Interviewer: What stands out at this site on the target, a DUF4440 domain-containing protein from Lactiplantibacillus?

Designer: A tryptophan on one of its strands, offering a broad aromatic face to an 80-residue helical minibinder. Every structure and binding verdict here is a prediction from modelling, not a measurement.

Interviewer: The target sequence is: MTNKDVLALYRTYNQAMAARDVVTLNHLLTPSFTLTHMTGYQQSRAEWLSQIKDGTMGYQASKEHHVTIDQIDTAHWHLVGQNLVTASVYGGAVQDWPLTSEMQLAVVNGQLQILTAVVTTY

The starting binder is: SEEERREARRLYYMVLYVKSLADAYDEFNPHEREVLRRELETVRRLLREAKRRYPDYRGFLERLLEVVREFFEAVARVDQ

How do they meet?

Designer: The binder's first helix lays Tyr13, Leu16 and Tyr17 against that tryptophan, Trp97. Binder Leu21 and Phe28 meet target Tyr90, while the second helix faces target Thr39 and Tyr41. Each mutant is built on the running best, and its changes carry forward only if it improves on that design.

Interviewer: Summarise what Glu27Arg/Glu39Ser does to binding.

Designer: Predicted binding is enhanced, making this the running best. Arg27 brushes target Tyr90, where the glutamate had no steady contact. Ser39 still touches target Thr39 but gives up the hydrogen bond to it and the contact with target Tyr41. The contacts don't readily explain the gain.

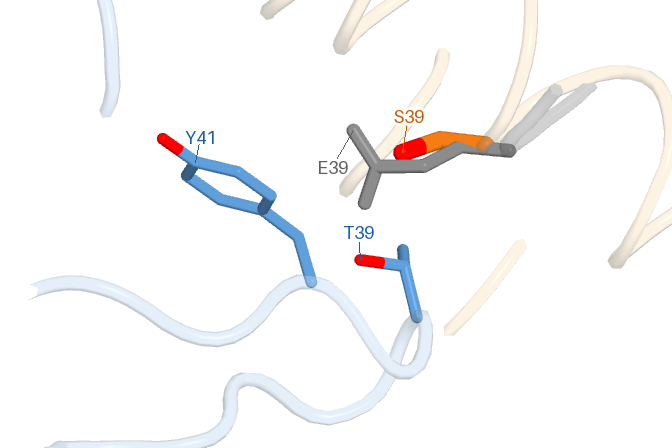
Glu39Ser beside target Thr39 and Tyr41, with the old side chain gray, the new one orange and target residues blue. Here and below, any dashes link polar atoms that lie close in one sampled model; the text goes by what most predictions agree on, which may be fewer bonds.

Interviewer: Does Leu21Phe/Ala24Ile retain less affinity than the running best?

Designer: Yes, far less is predicted. Phe21 meets target Tyr90 as the leucine did, and Ile24 presses on a ring the alanine only grazed. Two enlarged side chains may crowd that tyrosine.

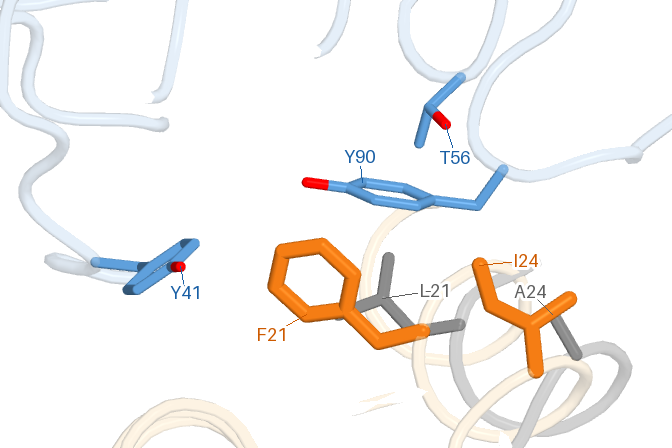
Leu21Phe/Ala24Ile with target Tyr41, Thr56 and Tyr90.

Interviewer: Characterise the effect of Leu16Phe/Val35Glu.

Designer: Unfavourable: modelled binding suffers. Phe16 keeps the contact with target Trp97, and Glu35 the one with target Tyr41, but binder His31 loses its hydrogen bond to Tyr41. Binder Glu32 also sits close to target Glu47, so more negative charge on this helix may be unwelcome.

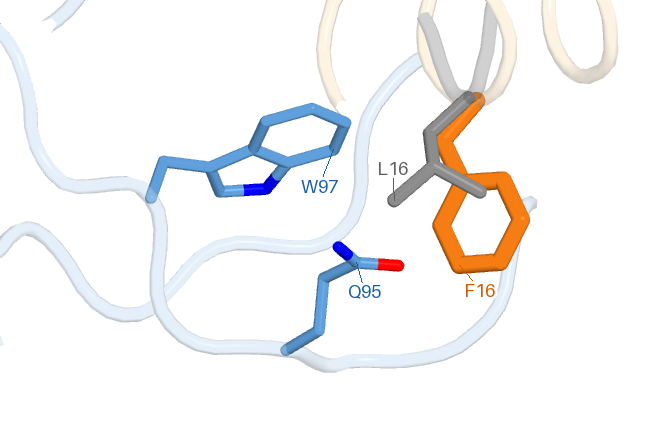
Leu16Phe with target Gln95 and Trp97.

Interviewer: Before I order Ser20Asp/Leu21Ile/Phe71Leu, does it hurt binding?

Designer: No, it's predicted to be essentially neutral. Asp20 still rests against target Val89, and Ile21 against target Tyr90. Position 71, on the third helix, makes no steady target contact either way. Isoleucine preserves leucine's size and greasiness, which probably suits the spot.

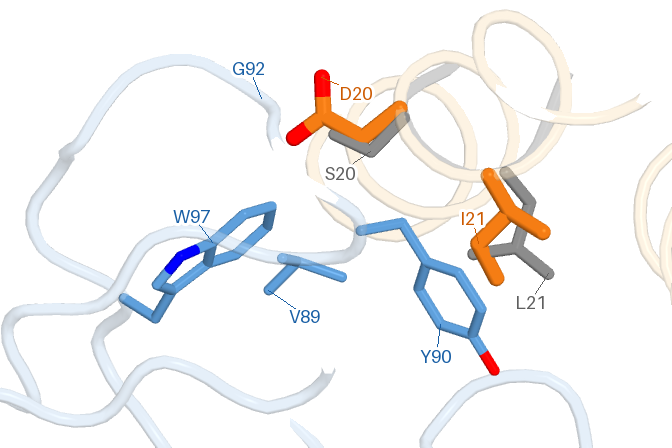
Ser20Asp/Leu21Ile with target Val89, Tyr90, Gly92 and Trp97.

Interviewer: What is the binding consequence of Leu21Trp/Thr42Gln?

Designer: Sharply reduced binding, in the model. Trp21 adds a hydrogen bond to target Tyr90 and reaches target Tyr41, while Gln42, like the threonine, only skims target Thr39. Extra contacts need not mean a better fit, and the indole may be too bulky here.

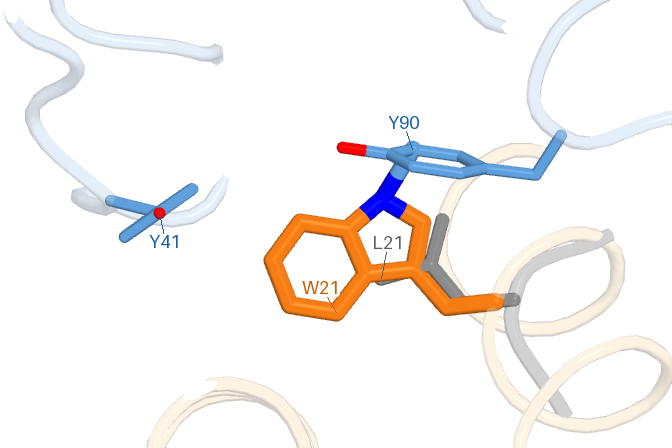
Leu21Trp with target Tyr41 and Tyr90.

Interviewer: Does Arg9Asn/Leu21Phe/Val35Ile hold less affinity?

Designer: Yes, much less is expected. The shorter Asn9 loses arginine's hydrogen bond to the backbone of target Tyr122. Phe21 and Ile35 stay against target Tyr90 and Tyr41 respectively, but binder His31 no longer bonds to Tyr41. The blame can't be apportioned, though a ring at 21 is a recurring suspect.

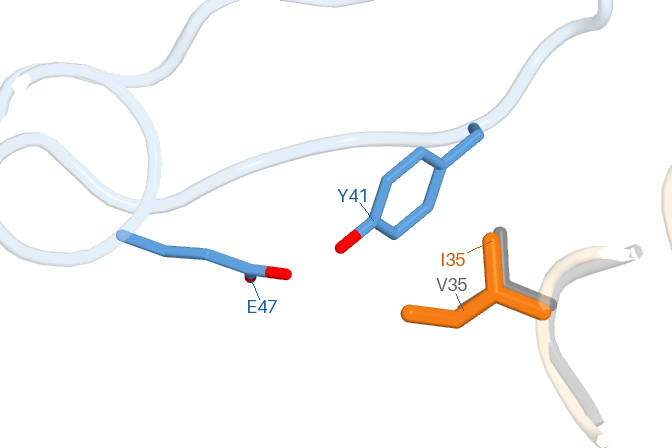
Val35Ile with target Tyr41 and Glu47.

Interviewer: How would you characterise Leu16Ala/Phe28Trp?

Designer: As unfavourable for predicted binding. Ala16 still touches target Trp97, and Trp28, in the binder's loop, still meets target Tyr90. Binder Ser20 even gains a hydrogen bond to the backbone of target Val89. Perhaps a methyl group covers too little of Trp97, or the larger loop residue fits less well.

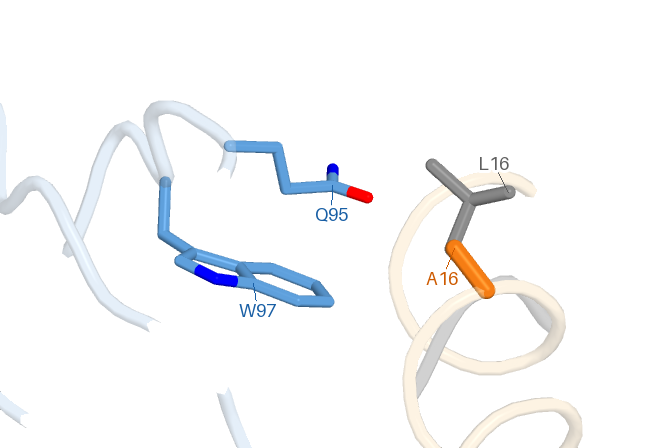
Leu16Ala with target Gln95 and Trp97.

Interviewer: Would ordering Arg9Leu/Tyr17Phe/Val18Glu cost me binding?

Designer: Yes, computed binding suffers badly. Leu9 has no steady hold on the target. Phe17 lacks the hydroxyl that bonded to target His37, and it also loses target Met38. Glu18 leans more on target Thr39 than the valine did, but the lost hydrogen bonds plausibly matter more.

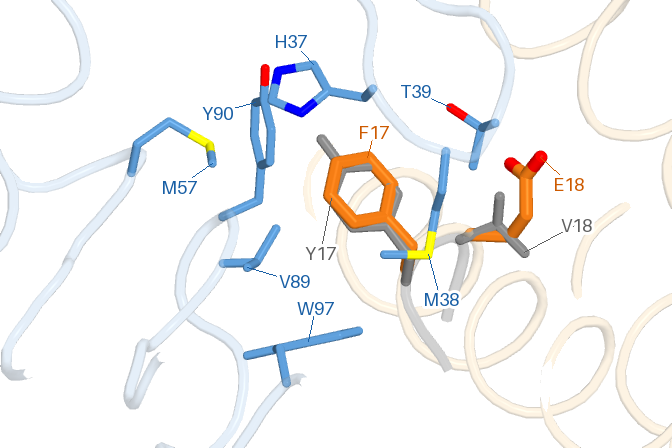
Tyr17Phe/Val18Glu amid target His37, Met38, Thr39, Val89 and Trp97.

Interviewer: Sum up Met14Lys/Leu21Phe for me.

Designer: Predicted binding is greatly reduced. Lys14 keeps methionine's contact with target Met38 and adds a hydrogen bond to its backbone, while Phe21 stays on target Tyr90. The contacts show no obvious fault. Since Phe21 has accompanied other large drops, I can't judge the lysine separately.

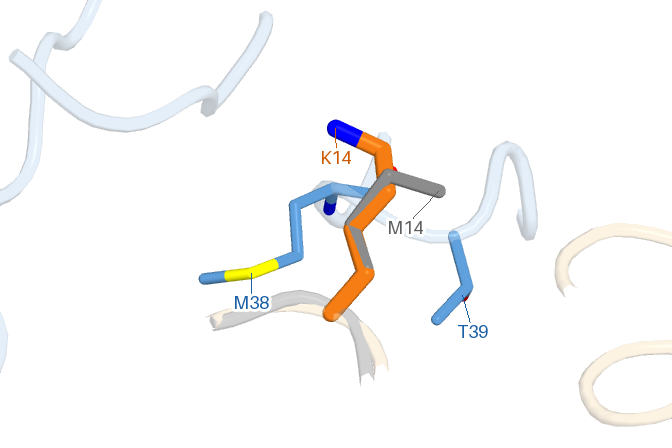
Met14Lys with target Met38 and Thr39.

Interviewer: Is affinity lower with Tyr13His/Tyr17Arg?

Designer: Yes, far lower by prediction, and the model finds no trustworthy placement for the binder. Tyr13 had covered target Trp97, Pro98 and Thr121, while Tyr17 lay among target His37, Met38, Thr39, Val89 and Trp97. A smaller polar ring and a flexible cation probably can't fill that largely nonpolar surface.

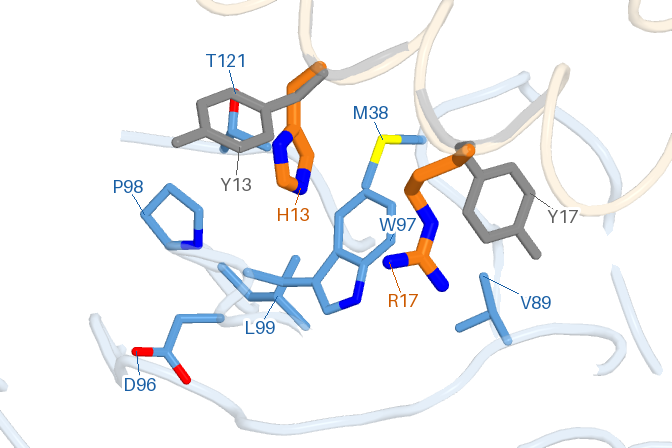
Tyr13His/Tyr17Arg laid onto the earlier design's pose, near target Met38, Val89, Trp97, Pro98 and Thr121.

Interviewer: What effect does Arg9Thr/Tyr13Leu/Leu16Ile have?

Designer: A strongly unfavourable one on modelled binding. Thr9 loses the backbone bond to target Tyr122. Leu13 and Ile16 keep their predecessors' partners, including target Trp97, but leucine offers no flat aromatic face. Either loss could contribute.

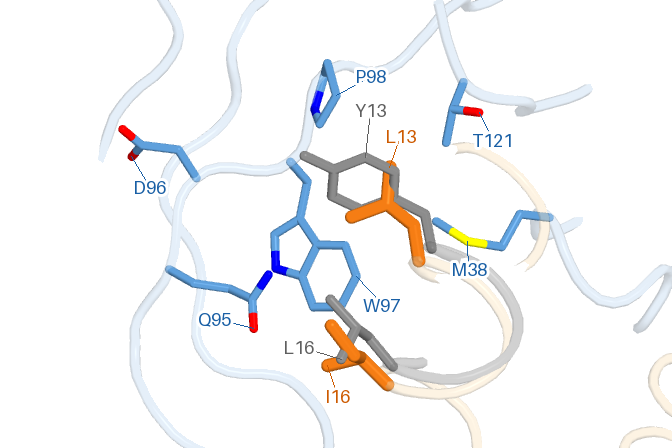
Tyr13Leu/Leu16Ile with target Trp97, Pro98 and Thr121.

Interviewer: Before Tyr13Trp/Ala24Val goes on the order sheet, does it hurt?

Designer: Yes, binding is expected to fall steeply. Trp13 covers target Trp97, Pro98 and Thr121, as the tyrosine did. Val24 bears on target Tyr90 more than the alanine, echoing Ile24. A branched side chain there may be too much, though neither comes as a lone change.

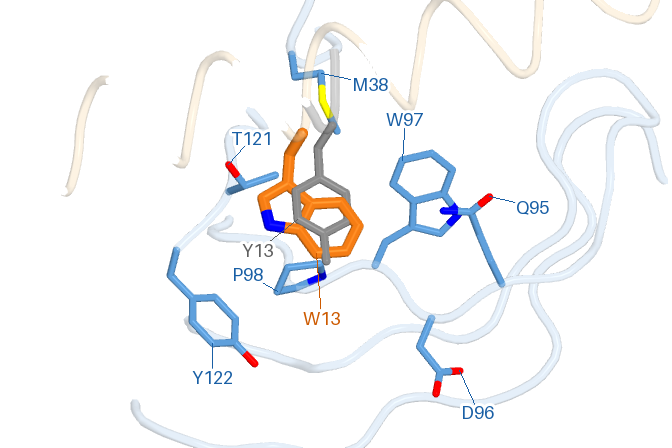
Tyr13Trp with target Met38, Trp97, Pro98 and Thr121.

Interviewer: Summarise the consequence of Leu21Ile/Glu32Arg.

Designer: Predicted binding is about unaltered, so the running best stands. Ile21 keeps target Tyr90. Where the glutamate only grazed target Gln51, Arg32 forms a salt bridge with target Glu47 and a hydrogen bond to Tyr90. Binder His31 loses its bond to target Tyr41, which may offset those gains.

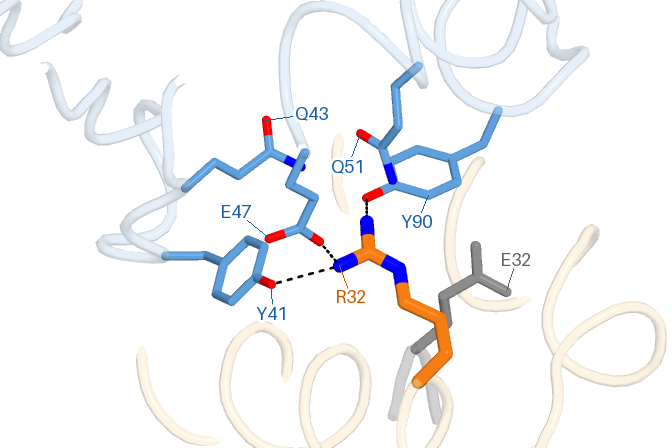
Glu32Arg with target Tyr41, Glu47, Gln51 and Tyr90.

Interviewer: Does Ser20Asp/Glu32Arg/Ser39Glu retain less affinity?

Designer: No, it's predicted to hold more, and it becomes the running best. Asp20 stays against target Val89, Arg32 now lies on target Tyr41, and the restored Glu39 regains its hydrogen bond to target Thr39. Binder Arg9, Met14 and Ala24 also settle against target Pro98, Thr39 and Tyr90 respectively, though His31 lets go of Tyr41. Asp20 and Arg32 each appeared in neutral mutants, so the benefit may come from Glu39 or from the combination.

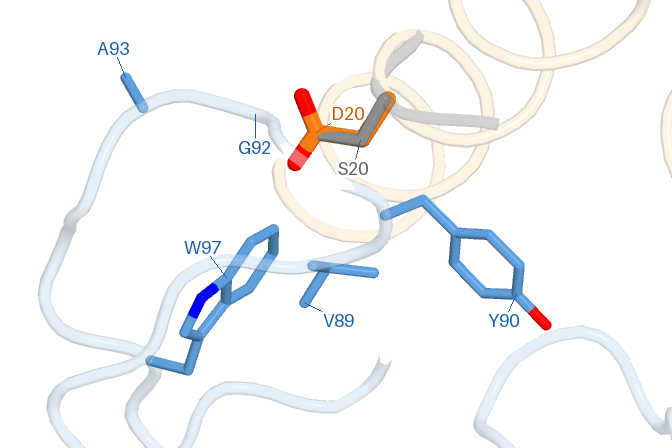
Ser20Asp with target Val89, Tyr90, Gly92, Ala93 and Trp97.

Interviewer: Characterise Tyr17Lys/Leu21Asn/Phe28Tyr.

Designer: Very unfavourable: predicted binding collapses, and no reliable binding geometry emerges. The mutant gives up the ring that bonded to target His37 and makes both Leu21 and Phe28, partners of target Tyr90, more polar. That probably strips away too much hydrophobic contact.

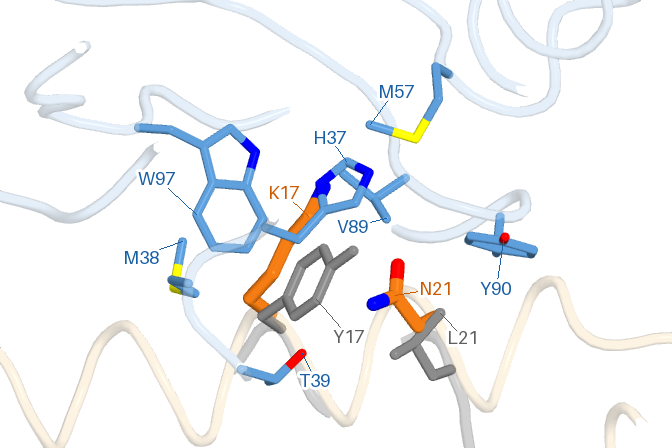
Tyr17Lys/Leu21Asn laid onto the earlier design's pose, near target His37, Met38, Val89, Tyr90 and Trp97.

Interviewer: If I order Tyr13Trp/Val35Thr, does binding suffer?

Designer: No, the prediction is essentially neutral, so neither change carries forward. Trp13 keeps target Trp97, Pro98 and Thr121, and Thr35, shaped much like valine, keeps target Tyr41. Tryptophan can evidently be accommodated at 13. That points toward Val24 in the earlier drop, although the underlying design differs.

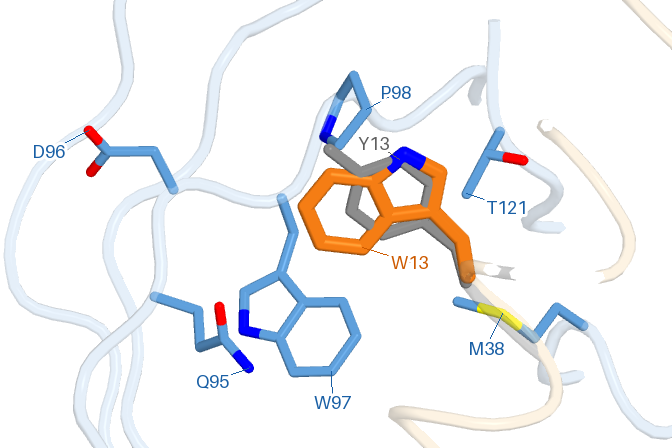
Tyr13Trp with target Gln95, Trp97, Pro98 and Thr121.

Interviewer: What does Tyr17Glu/Arg32Met mean for binding?

Designer: A large computed reduction. Glu17 still hydrogen-bonds to target His37 and touches target Thr39 and Trp97, but it loses target Met38 and Val89. Met32 stays against target Tyr41, as the arginine did. The bond to His37 seems insufficient without the ring's bulk.

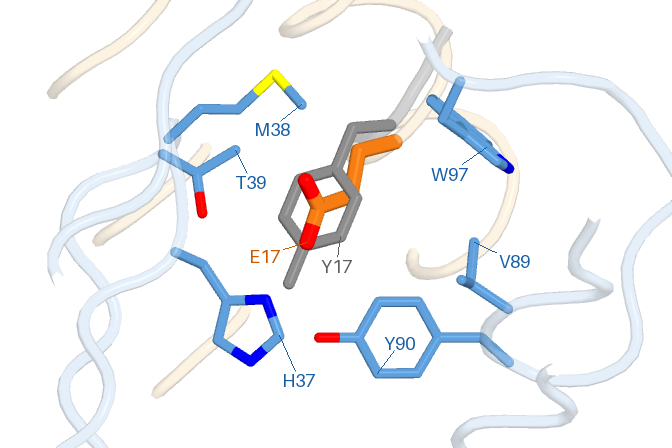
Tyr17Glu amid target His37, Met38, Thr39, Val89 and Trp97.

Interviewer: Does Leu21Phe/Val35Met keep less affinity than the running best?

Designer: Yes, far less in the model. Phe21 and Met35 keep target Tyr90 and Tyr41 respectively, so lost partners don't explain it. Every mutant with an aromatic residue at 21 drops heavily, whatever accompanies it, which suggests a size or shape limit.

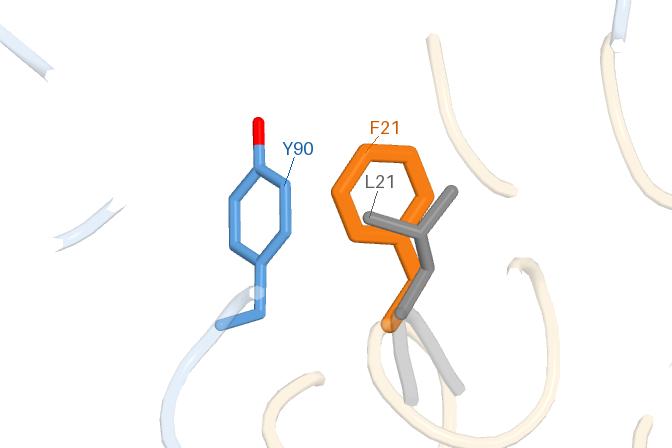
Leu21Phe beside target Tyr90.

Interviewer: Which design comes out best overall?

Designer: The one carrying Ser20Asp/Glu27Arg/Glu32Arg relative to the start, with Glu39 back in place. It is predicted to bind better than the starting design, through a confidently modelled interface in which Arg27 hydrogen-bonds to the backbone of target Tyr90.

Its sequence is: SEEERREARRLYYMVLYVKDLADAYDRFNPHRREVLRRELETVRRLLREAKRRYPDYRGFLERLLEVVREFFEAVARVDQ

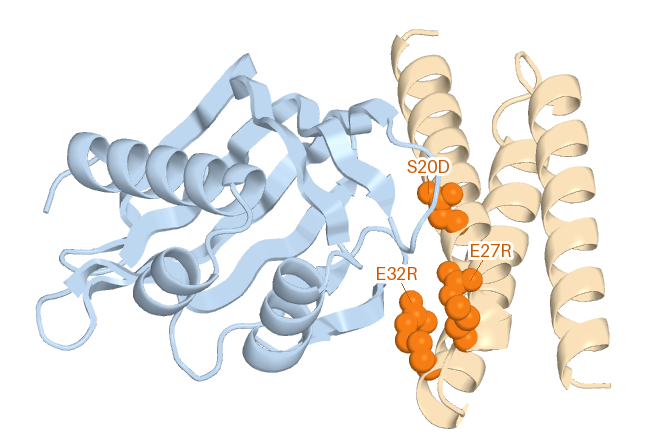
The whole final complex, with the target pale blue, the binder pale orange and side chains that differ from the start as orange spheres.

Interviewer: So what does this target want from a binder?

Designer: With the caution that these changes all come in groups, the predictions favour a mostly hydrophobic first helix secured by hydrogen bonds. They favour tyrosine at 17, whose ring sits by target Val89 and Trp97 while its hydroxyl reaches target His37. Position 13 suits a large aromatic, with leucine at 16 beside it on Trp97 and arginine at 9 reaching the backbone of target Tyr122.

Around target Tyr90, they favour leucine or isoleucine at 21, alanine at 24, arginine at 27 and phenylalanine at 28. On the second helix, they favour arginine at 32 and a compact valine or threonine at 35 against target Tyr41, with glutamate at 39 bonding to target Thr39.

They argue against replacing Tyr17, shortening Arg9, branching position 24 or putting an aromatic ring at 21, even when the larger side chain makes more contacts.